Interviewer: A phenylalanine sits on a strand of our target, an OmpA-like domain-containing protein from Acetobacter, facing two helices of an 85-residue minibinder.

The target sequence is: MRRLVSVATLCLLSACASNGTGPGRQYVVFFSEGSSVLDEASLSVVTEVAEKARHYSGRTVVVEGYARQDGDLSTESLLAIRRAKAVSQQLVADGVSPKRIRETTRPPSNAQGIVGSRRVEIELLAQ

The starting binder is: SLREEVREELRRIQEQRDLLALAQAFVQAGKSVEEAEALARKAMALPSVEEMVAFLRREIEKASPEDRESLERFLRSYLERKRAQ

The predicted pose of the binder on its target:
């Protein structure tokens, strides 16, 4: 009885781990003021996302750009767009199909603090 | 002096880069953006490298094994840079 339960438990854990479903994964890259350039640390994050996206081949990658509301709104809206595009282009360069990338932006905002507002959020959606 | 001013500015730039990289590592470890910024600022405000390392090792121990990698990678890179100085 106990031996059979132990074997069944191991089989169930293995089966669950292999089906490619599970909760979404989230990532962030931060930018300096006025910048849409990915630094070395941010490139490392995007490379990790690309590796996970290739592993979980059925999942959509959502790329969402942010900017601060402390300058001209048109300029800040363009920064959010450029940031999201820089990340999306890097994901493609790292082997993620463009068809899997959903790029979007938010209006400029200061709700997330100074550092948090200058970012791109990347989500590998749950499946 | 000018040399001191340049040296201080380079320090501030590196500290900002470390703050951002650490916040990125915390989000990857499952924290919200707000929590990650707060934790990264707390870590960067510690008075010594030894205390920062101790703080990060405790956070790594709290994280599930799958969530530790980003913080471990940050810590390894940080320590390698500190040894080179």
């Amino acid at each position: 009885m106990r031996r059979l339960v132990s074997v069944a438990t191991l089989c169930l854990l293995s089966a669950c781990a292999s089906n490619g479903t599970g909760p979404g994964r989230q990532y962030v890259v931060f930018f300096s003021e006025g910048s849409s350039v990915l630094d070395e640390a941010s490139l490392s994050v995007v490379t990790e996302v690309a590796e996970k996206a290739r592993h979980y081949s059925g999942r959509t990658v959502v790329v969402e750009g942010y900017a601060r509301q402390d300058g001209d709104l048109s300029t800040e809206s363009l920064l959010a767009i450029r940031r999201a595009k820089a990340v999306s282009q890097q994901l493609v360069a790292d082997g993620v199909s463009p068809k899997r990338i959903r790029e979007t932006t938010r209006p400029p905002s200061n709700a997330q603090g100074i550092v948090g507002s200058r970012r791109v959020e990347i989500e590998l959606l749950a499946q | 002096s000018l040399r001191e001013e340049v040296r201080e500015e380079l320090r501030r730039i590196q500290e900002q880069r470390d703050l951002l990289a650490l916040a990125q590592a915390f989000v990857q470890a499952g924290k919200s953006v707000e929590e990650a910024e707060a934790l990264a600022r707390k870590a960067m405000a510690l008075p010594s490298v030894e205390e920062m390392v101790a703080f990060l090792r405790r956070e790594i121990e709290k994280a599930s094994p799958e969530d530790r990698e980003s913080l471990e990678r940050f810590l390894r890179s940080y320590l390698e840079r500190k040894r080179a100085q």

How do they meet?

Designer: Every structure and binding effect here is a computed prediction, with no measurement behind it. The phenylalanine is target F30. Against it lie binder L20, A23 and Q24 from helix 1 and V33 from helix 2. Each mutant changes the binder and is compared with the incumbent, the best design so far.

Interviewer: What happens with Q14R+E34S?

Designer: Q14, in helix 1, has no lasting target contact, while E34, in helix 2, hydrogen-bonds to target Q112. Predicted binding is stronger, and both replacements enter the incumbent. R14 finds no steady partner and S34 only grazes Q112, so the contacts don't explain the gain, and neither replacement can be credited alone.

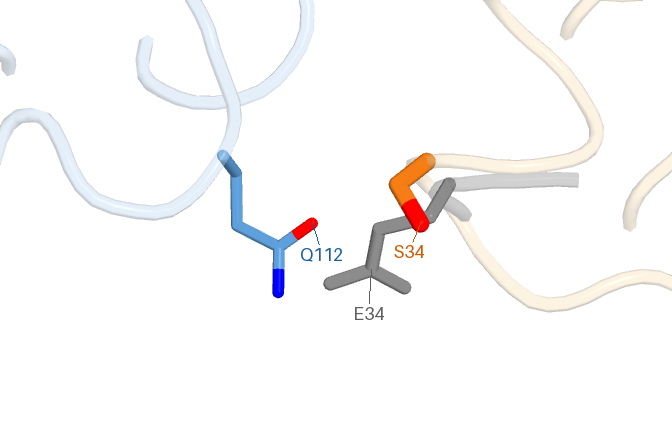
E34S beside target Q112, with the old side chain gray, the new one orange and target residues blue. Only one of the repeated predictions is pictured each time, with dashes for its possible hydrogen bonds; the description keeps to bonds found in a majority of the models.

Interviewer: And V33D, in helix 2?

Designer: In the incumbent, V33 rests against target F30, R119 and E121. Predicted affinity decreases sharply, and the model cannot place the binder reliably. Aspartate probably pays heavily for shedding water beside an aromatic ring, and E121 may repel it.

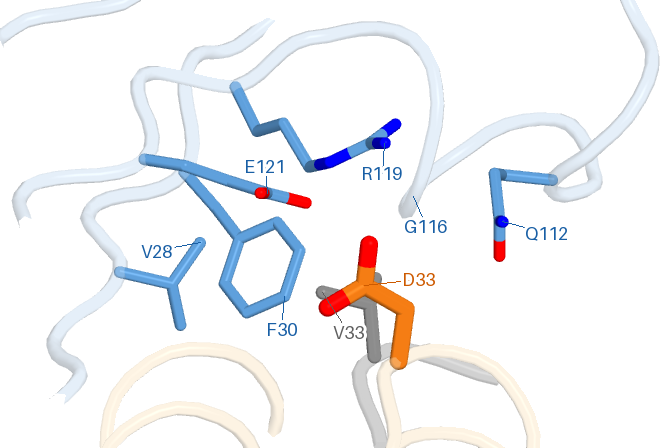
V33D overlaid on the incumbent's pose, near target F30, R119 and E121.

Interviewer: How does D18N fare?

Designer: D18, in helix 1, makes no consistent contact with the target. Predicted binding is essentially unchanged, so the incumbent stays. N18 has no regular partner either, suggesting that this charge matters little to the interface.

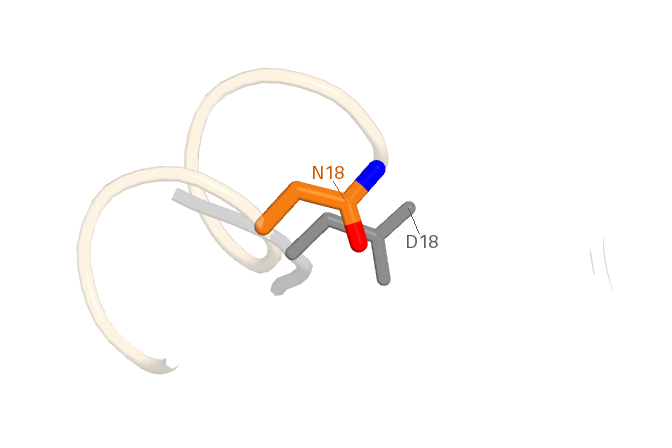
D18N, with no target residue near enough to draw.

Interviewer: What about Q16N+L20A, which shortens two side chains in helix 1?

Designer: Q16 just brushes target V115, whereas L20 lies against both F30 and V115. By the model, this mutant is far less likely to bind, and no dependable arrangement emerges. Losing leucine's nonpolar bulk is the likelier cause, though the pair doesn't separate the two effects.

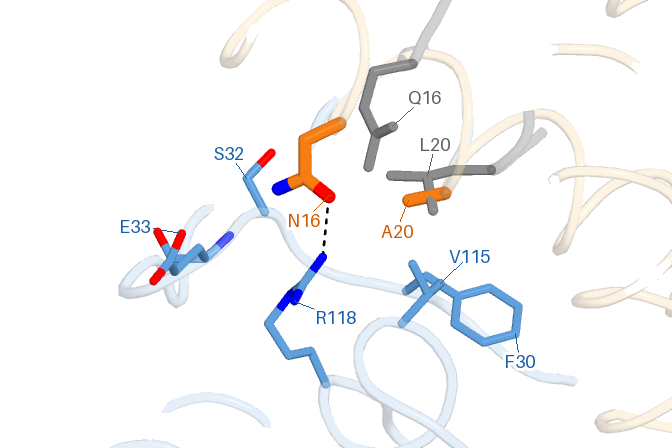
Q16N+L20A, with target residues including F30, V115 and R118.

Interviewer: What does Q24Y+R41K do?

Designer: Q24 nestles among target V28, V29, F30 and V45, hydrogen-bonding to S42 and the backbone of F30. R41, in helix 2, only skims target V115. The pair is predicted to destabilize the complex greatly, leaving its geometry uncertain. Tyrosine is probably too bulky for that niche and cannot reproduce the amide's hydrogen bonds, although R41K may contribute.

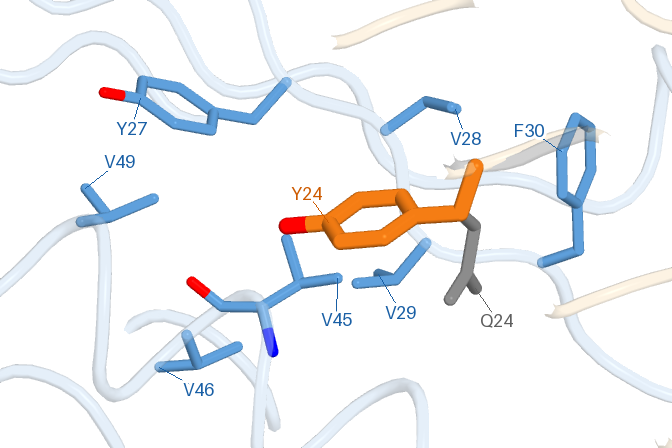
Q24Y superimposed on the incumbent's pose, among target V28, V29, F30 and V45.

Interviewer: Suppose the pair is Q24I+E37K.

Designer: Besides Q24's network, this involves E37 in helix 2, which touches target V115 and hydrogen-bonds to the backbone of G116. Predicted binding is much weaker, with no trustworthy placement. Isoleucine's side chain cannot form hydrogen bonds, and lysine reverses the charge at 37. Either could be responsible.

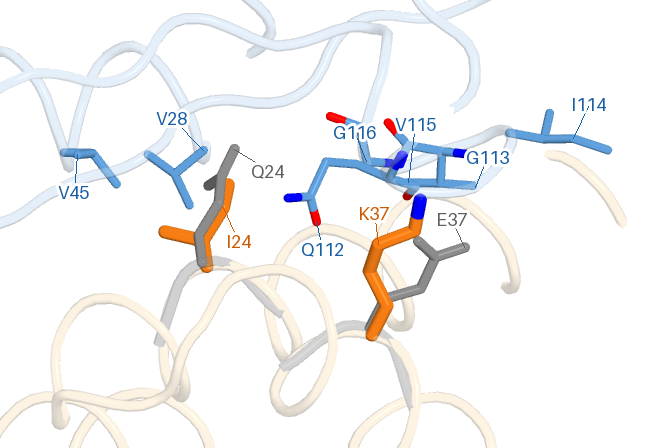
Q24I+E37K overlaid on the incumbent's pose, near target V28, V45, V115 and G116.

Interviewer: What comes of L20P?

Designer: It replaces the leucine lying across target F30 and V115. Predicted affinity decreases steeply, and the binder has no clear position. Proline offers less nonpolar reach and lacks the backbone hydrogen that a helix uses for bonding, so it may both reduce packing and distort helix 1.

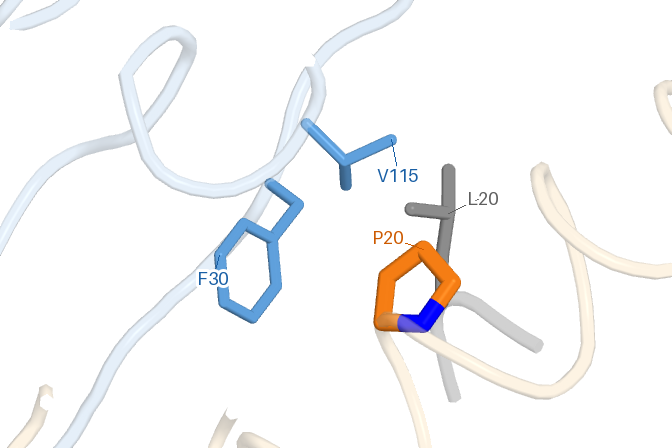
L20P beside target F30 and V115.

Interviewer: And Q24V+V27A?

Designer: Q24 holds its hydrogen bonds to target F30 and S42, and V27, a turn along helix 1, leans on target Q26, Y27 and V28. The model makes this mutant much less likely to bind and gives no reliable contacts. Both replacements plausibly loosen the fit against the strand. Every mutant lacking Q24 points the same way, but each carries a second replacement.

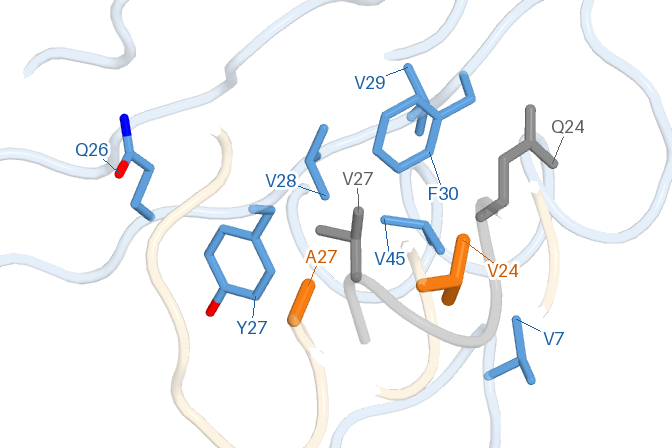
Q24V+V27A, with target residues including Q26, Y27, V28 and F30.

Interviewer: How about A23D?

Designer: A23 sets its methyl group against target F30. Aspartate is predicted to destabilize the complex severely, and the docking becomes uncertain. A larger, charged group likely suits this close, nonpolar contact poorly.

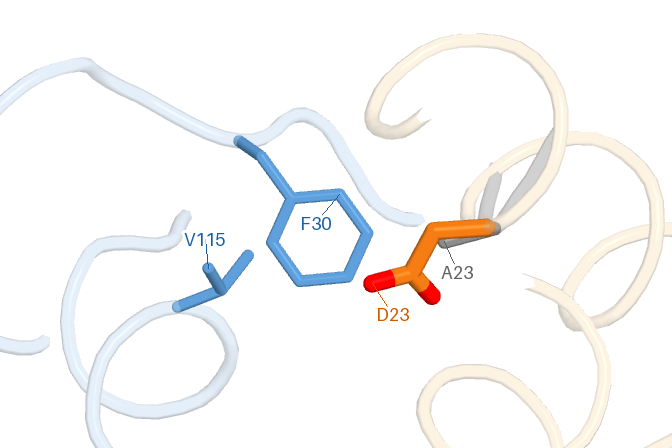
A23D laid over the incumbent's pose, beside target F30 and V115.

Interviewer: What happens with A21K, also in helix 1?

Designer: A21 has only a glancing contact with A41, on a target helix. Predicted binding is far weaker, without a well-defined complex. So light a contact doesn't explain that, though there may be too little room for a long, charged side chain.

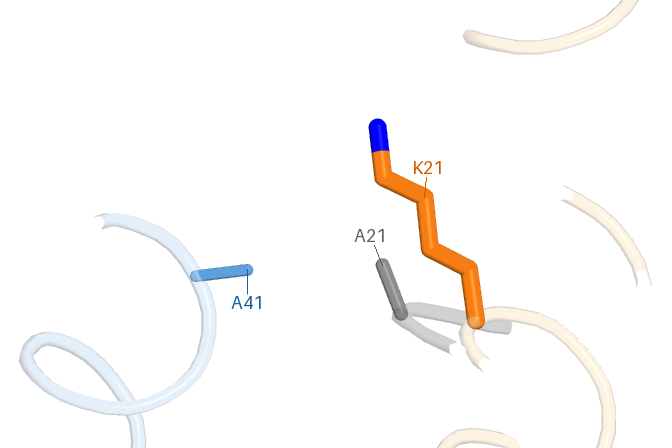
A21K next to target A41.

Interviewer: What does V33K give?

Designer: The valine, again, contacts target F30, R119 and E121. There is a large decrease in predicted affinity, and the model settles on no convincing arrangement. Since both charges fare badly here, the position probably needs a compact nonpolar side chain, and repulsion from E121 cannot be the whole story.

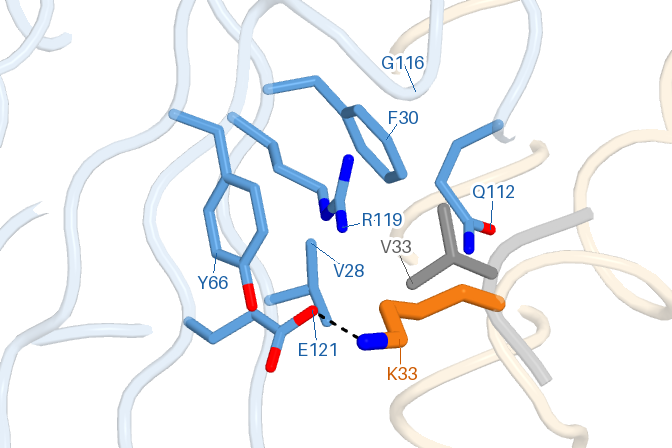
V33K among target residues including F30, R119 and E121.

Interviewer: And E37M?

Designer: E37 has its contact with target V115 and its hydrogen bond to the G116 backbone. Predicted affinity increases, making this mutant the incumbent. M37 gives up those contacts and lies against F30. Covering more of the ring with a nonpolar side chain seems to outweigh the lost hydrogen bond.

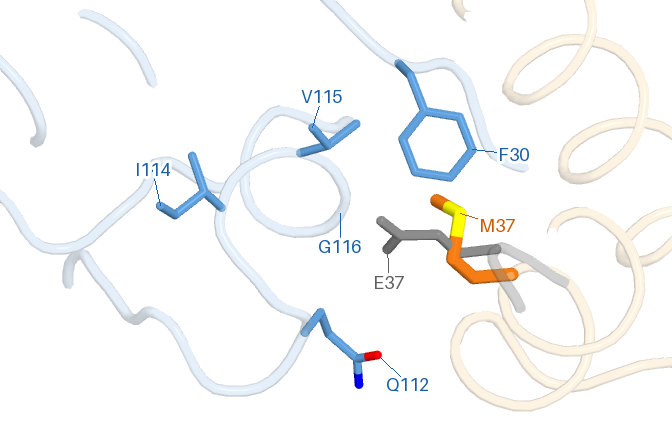
E37M near target F30, V115 and G116.

Interviewer: With M37 in place, what does L20P do?

Designer: L20 still spans target F30 and V115. Predicted binding is weaker, so leucine stays. P20 keeps the F30 contact but loses V115, and binder Q24 loses its hydrogen bond to target S42. That would fit a disturbance spreading along helix 1.

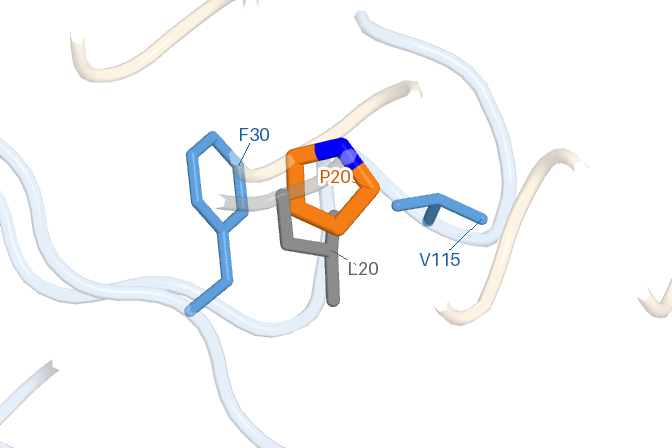
L20P in the M37 design, with target F30 and V115.

Interviewer: How does M37L compare?

Designer: M37 rests on target F30. Leucine is predicted to stabilize the complex substantially, and it joins the incumbent. L37 touches the same ring, so the contacts alone don't account for the gain. Branched and less flexible, leucine may fit more snugly and sacrifice less freedom on binding.

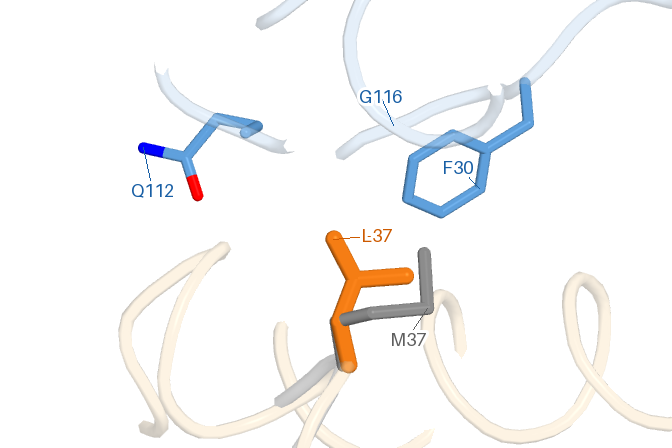
M37L beside target F30, Q112 and G116.

Interviewer: And L20P alongside L37?

Designer: Here too, L20 meets target F30 and V115. This mutant is far less likely to bind, by the model. P20 reaches F30 but not V115. Proline is disfavored in all three backgrounds, consistent with a need for leucine's reach, a regular helix, or both.

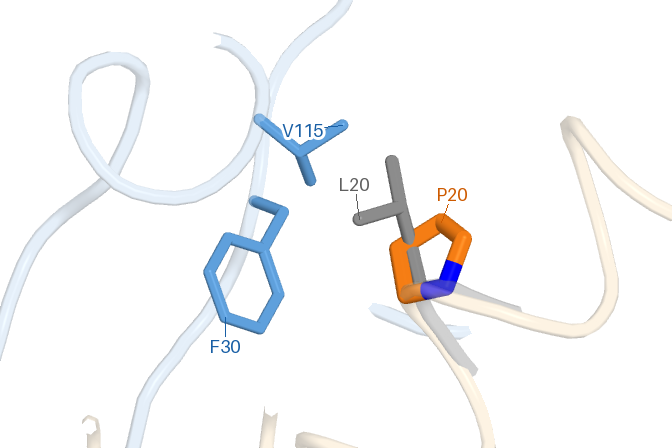
L20P in the L37 design, with target F30 and V115.

Interviewer: What about A23V?

Designer: The small A23 sits directly against target F30. Predicted affinity decreases, and the incumbent keeps alanine. V23 still touches the ring, but binder Q24 loses its contact with target V29 and its hydrogen bonds to S42 and the F30 backbone, bonding to the V28 backbone instead. Extra bulk apparently shifts the helix, and size may also be part of aspartate's trouble here.

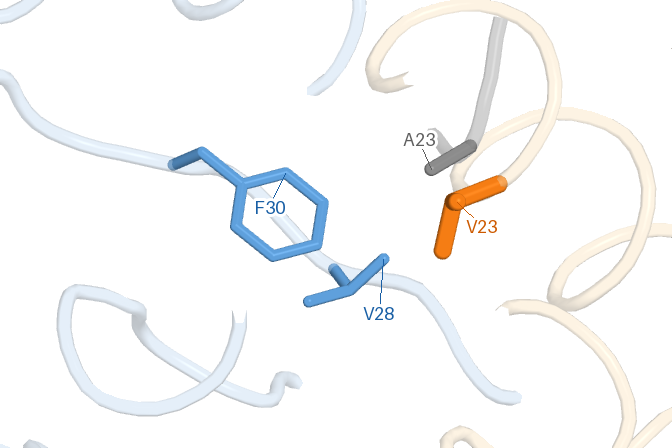
A23V beside target V28 and F30.

Interviewer: Which design comes out best overall?

Designer: The one carrying Q14R+E34S+E37L, whose predicted binding is much stronger than the starting binder's and whose interface is modelled with confidence.

Its sequence is: SLREEVREELRRIREQRDLLALAQAFVQAGKSVSEALALARKAMALPSVEEMVAFLRREIEKASPEDRESLERFLRSYLERKRAQ

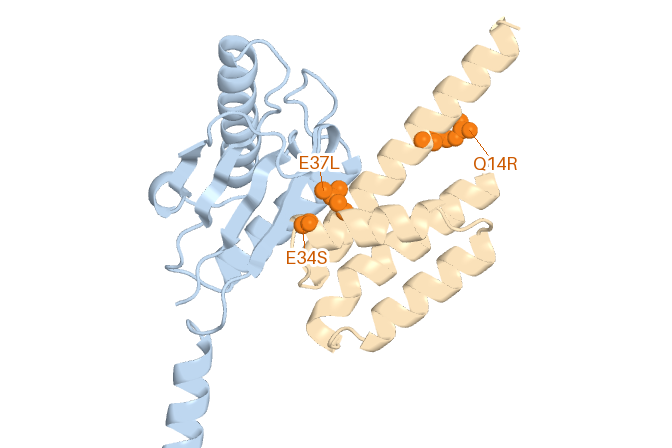
The whole final complex, with the target pale blue, the binder pale orange and the side chains of Q14R+E34S+E37L as orange spheres.

Interviewer: So what does this target want from a binder?

Designer: The predictions favor a close nonpolar fit around target F30. On the binder, that means leucine at 20 to reach both F30 and V115, a small alanine at 23, and leucine at 37, ahead of methionine and then glutamate. They also favor valine over a charged residue at 33, which in the final design lies against target V28, Q112 and E121.

Along the strand, they support keeping binder Q24, with its hydrogen bonds to target S42 and the F30 backbone, and binder V27 against target Q26, Y27 and V28, though that evidence comes from paired replacements. Polar contacts complete the modelled interface: binder E66 forms a salt bridge with target R25, while binder Q28 and R73 engage target E48, near the like-charged binder E69. No mutant tests those positions.

The predictions argue against charge at 33, aspartate or added bulk at 23, lysine at 21 and proline at 20.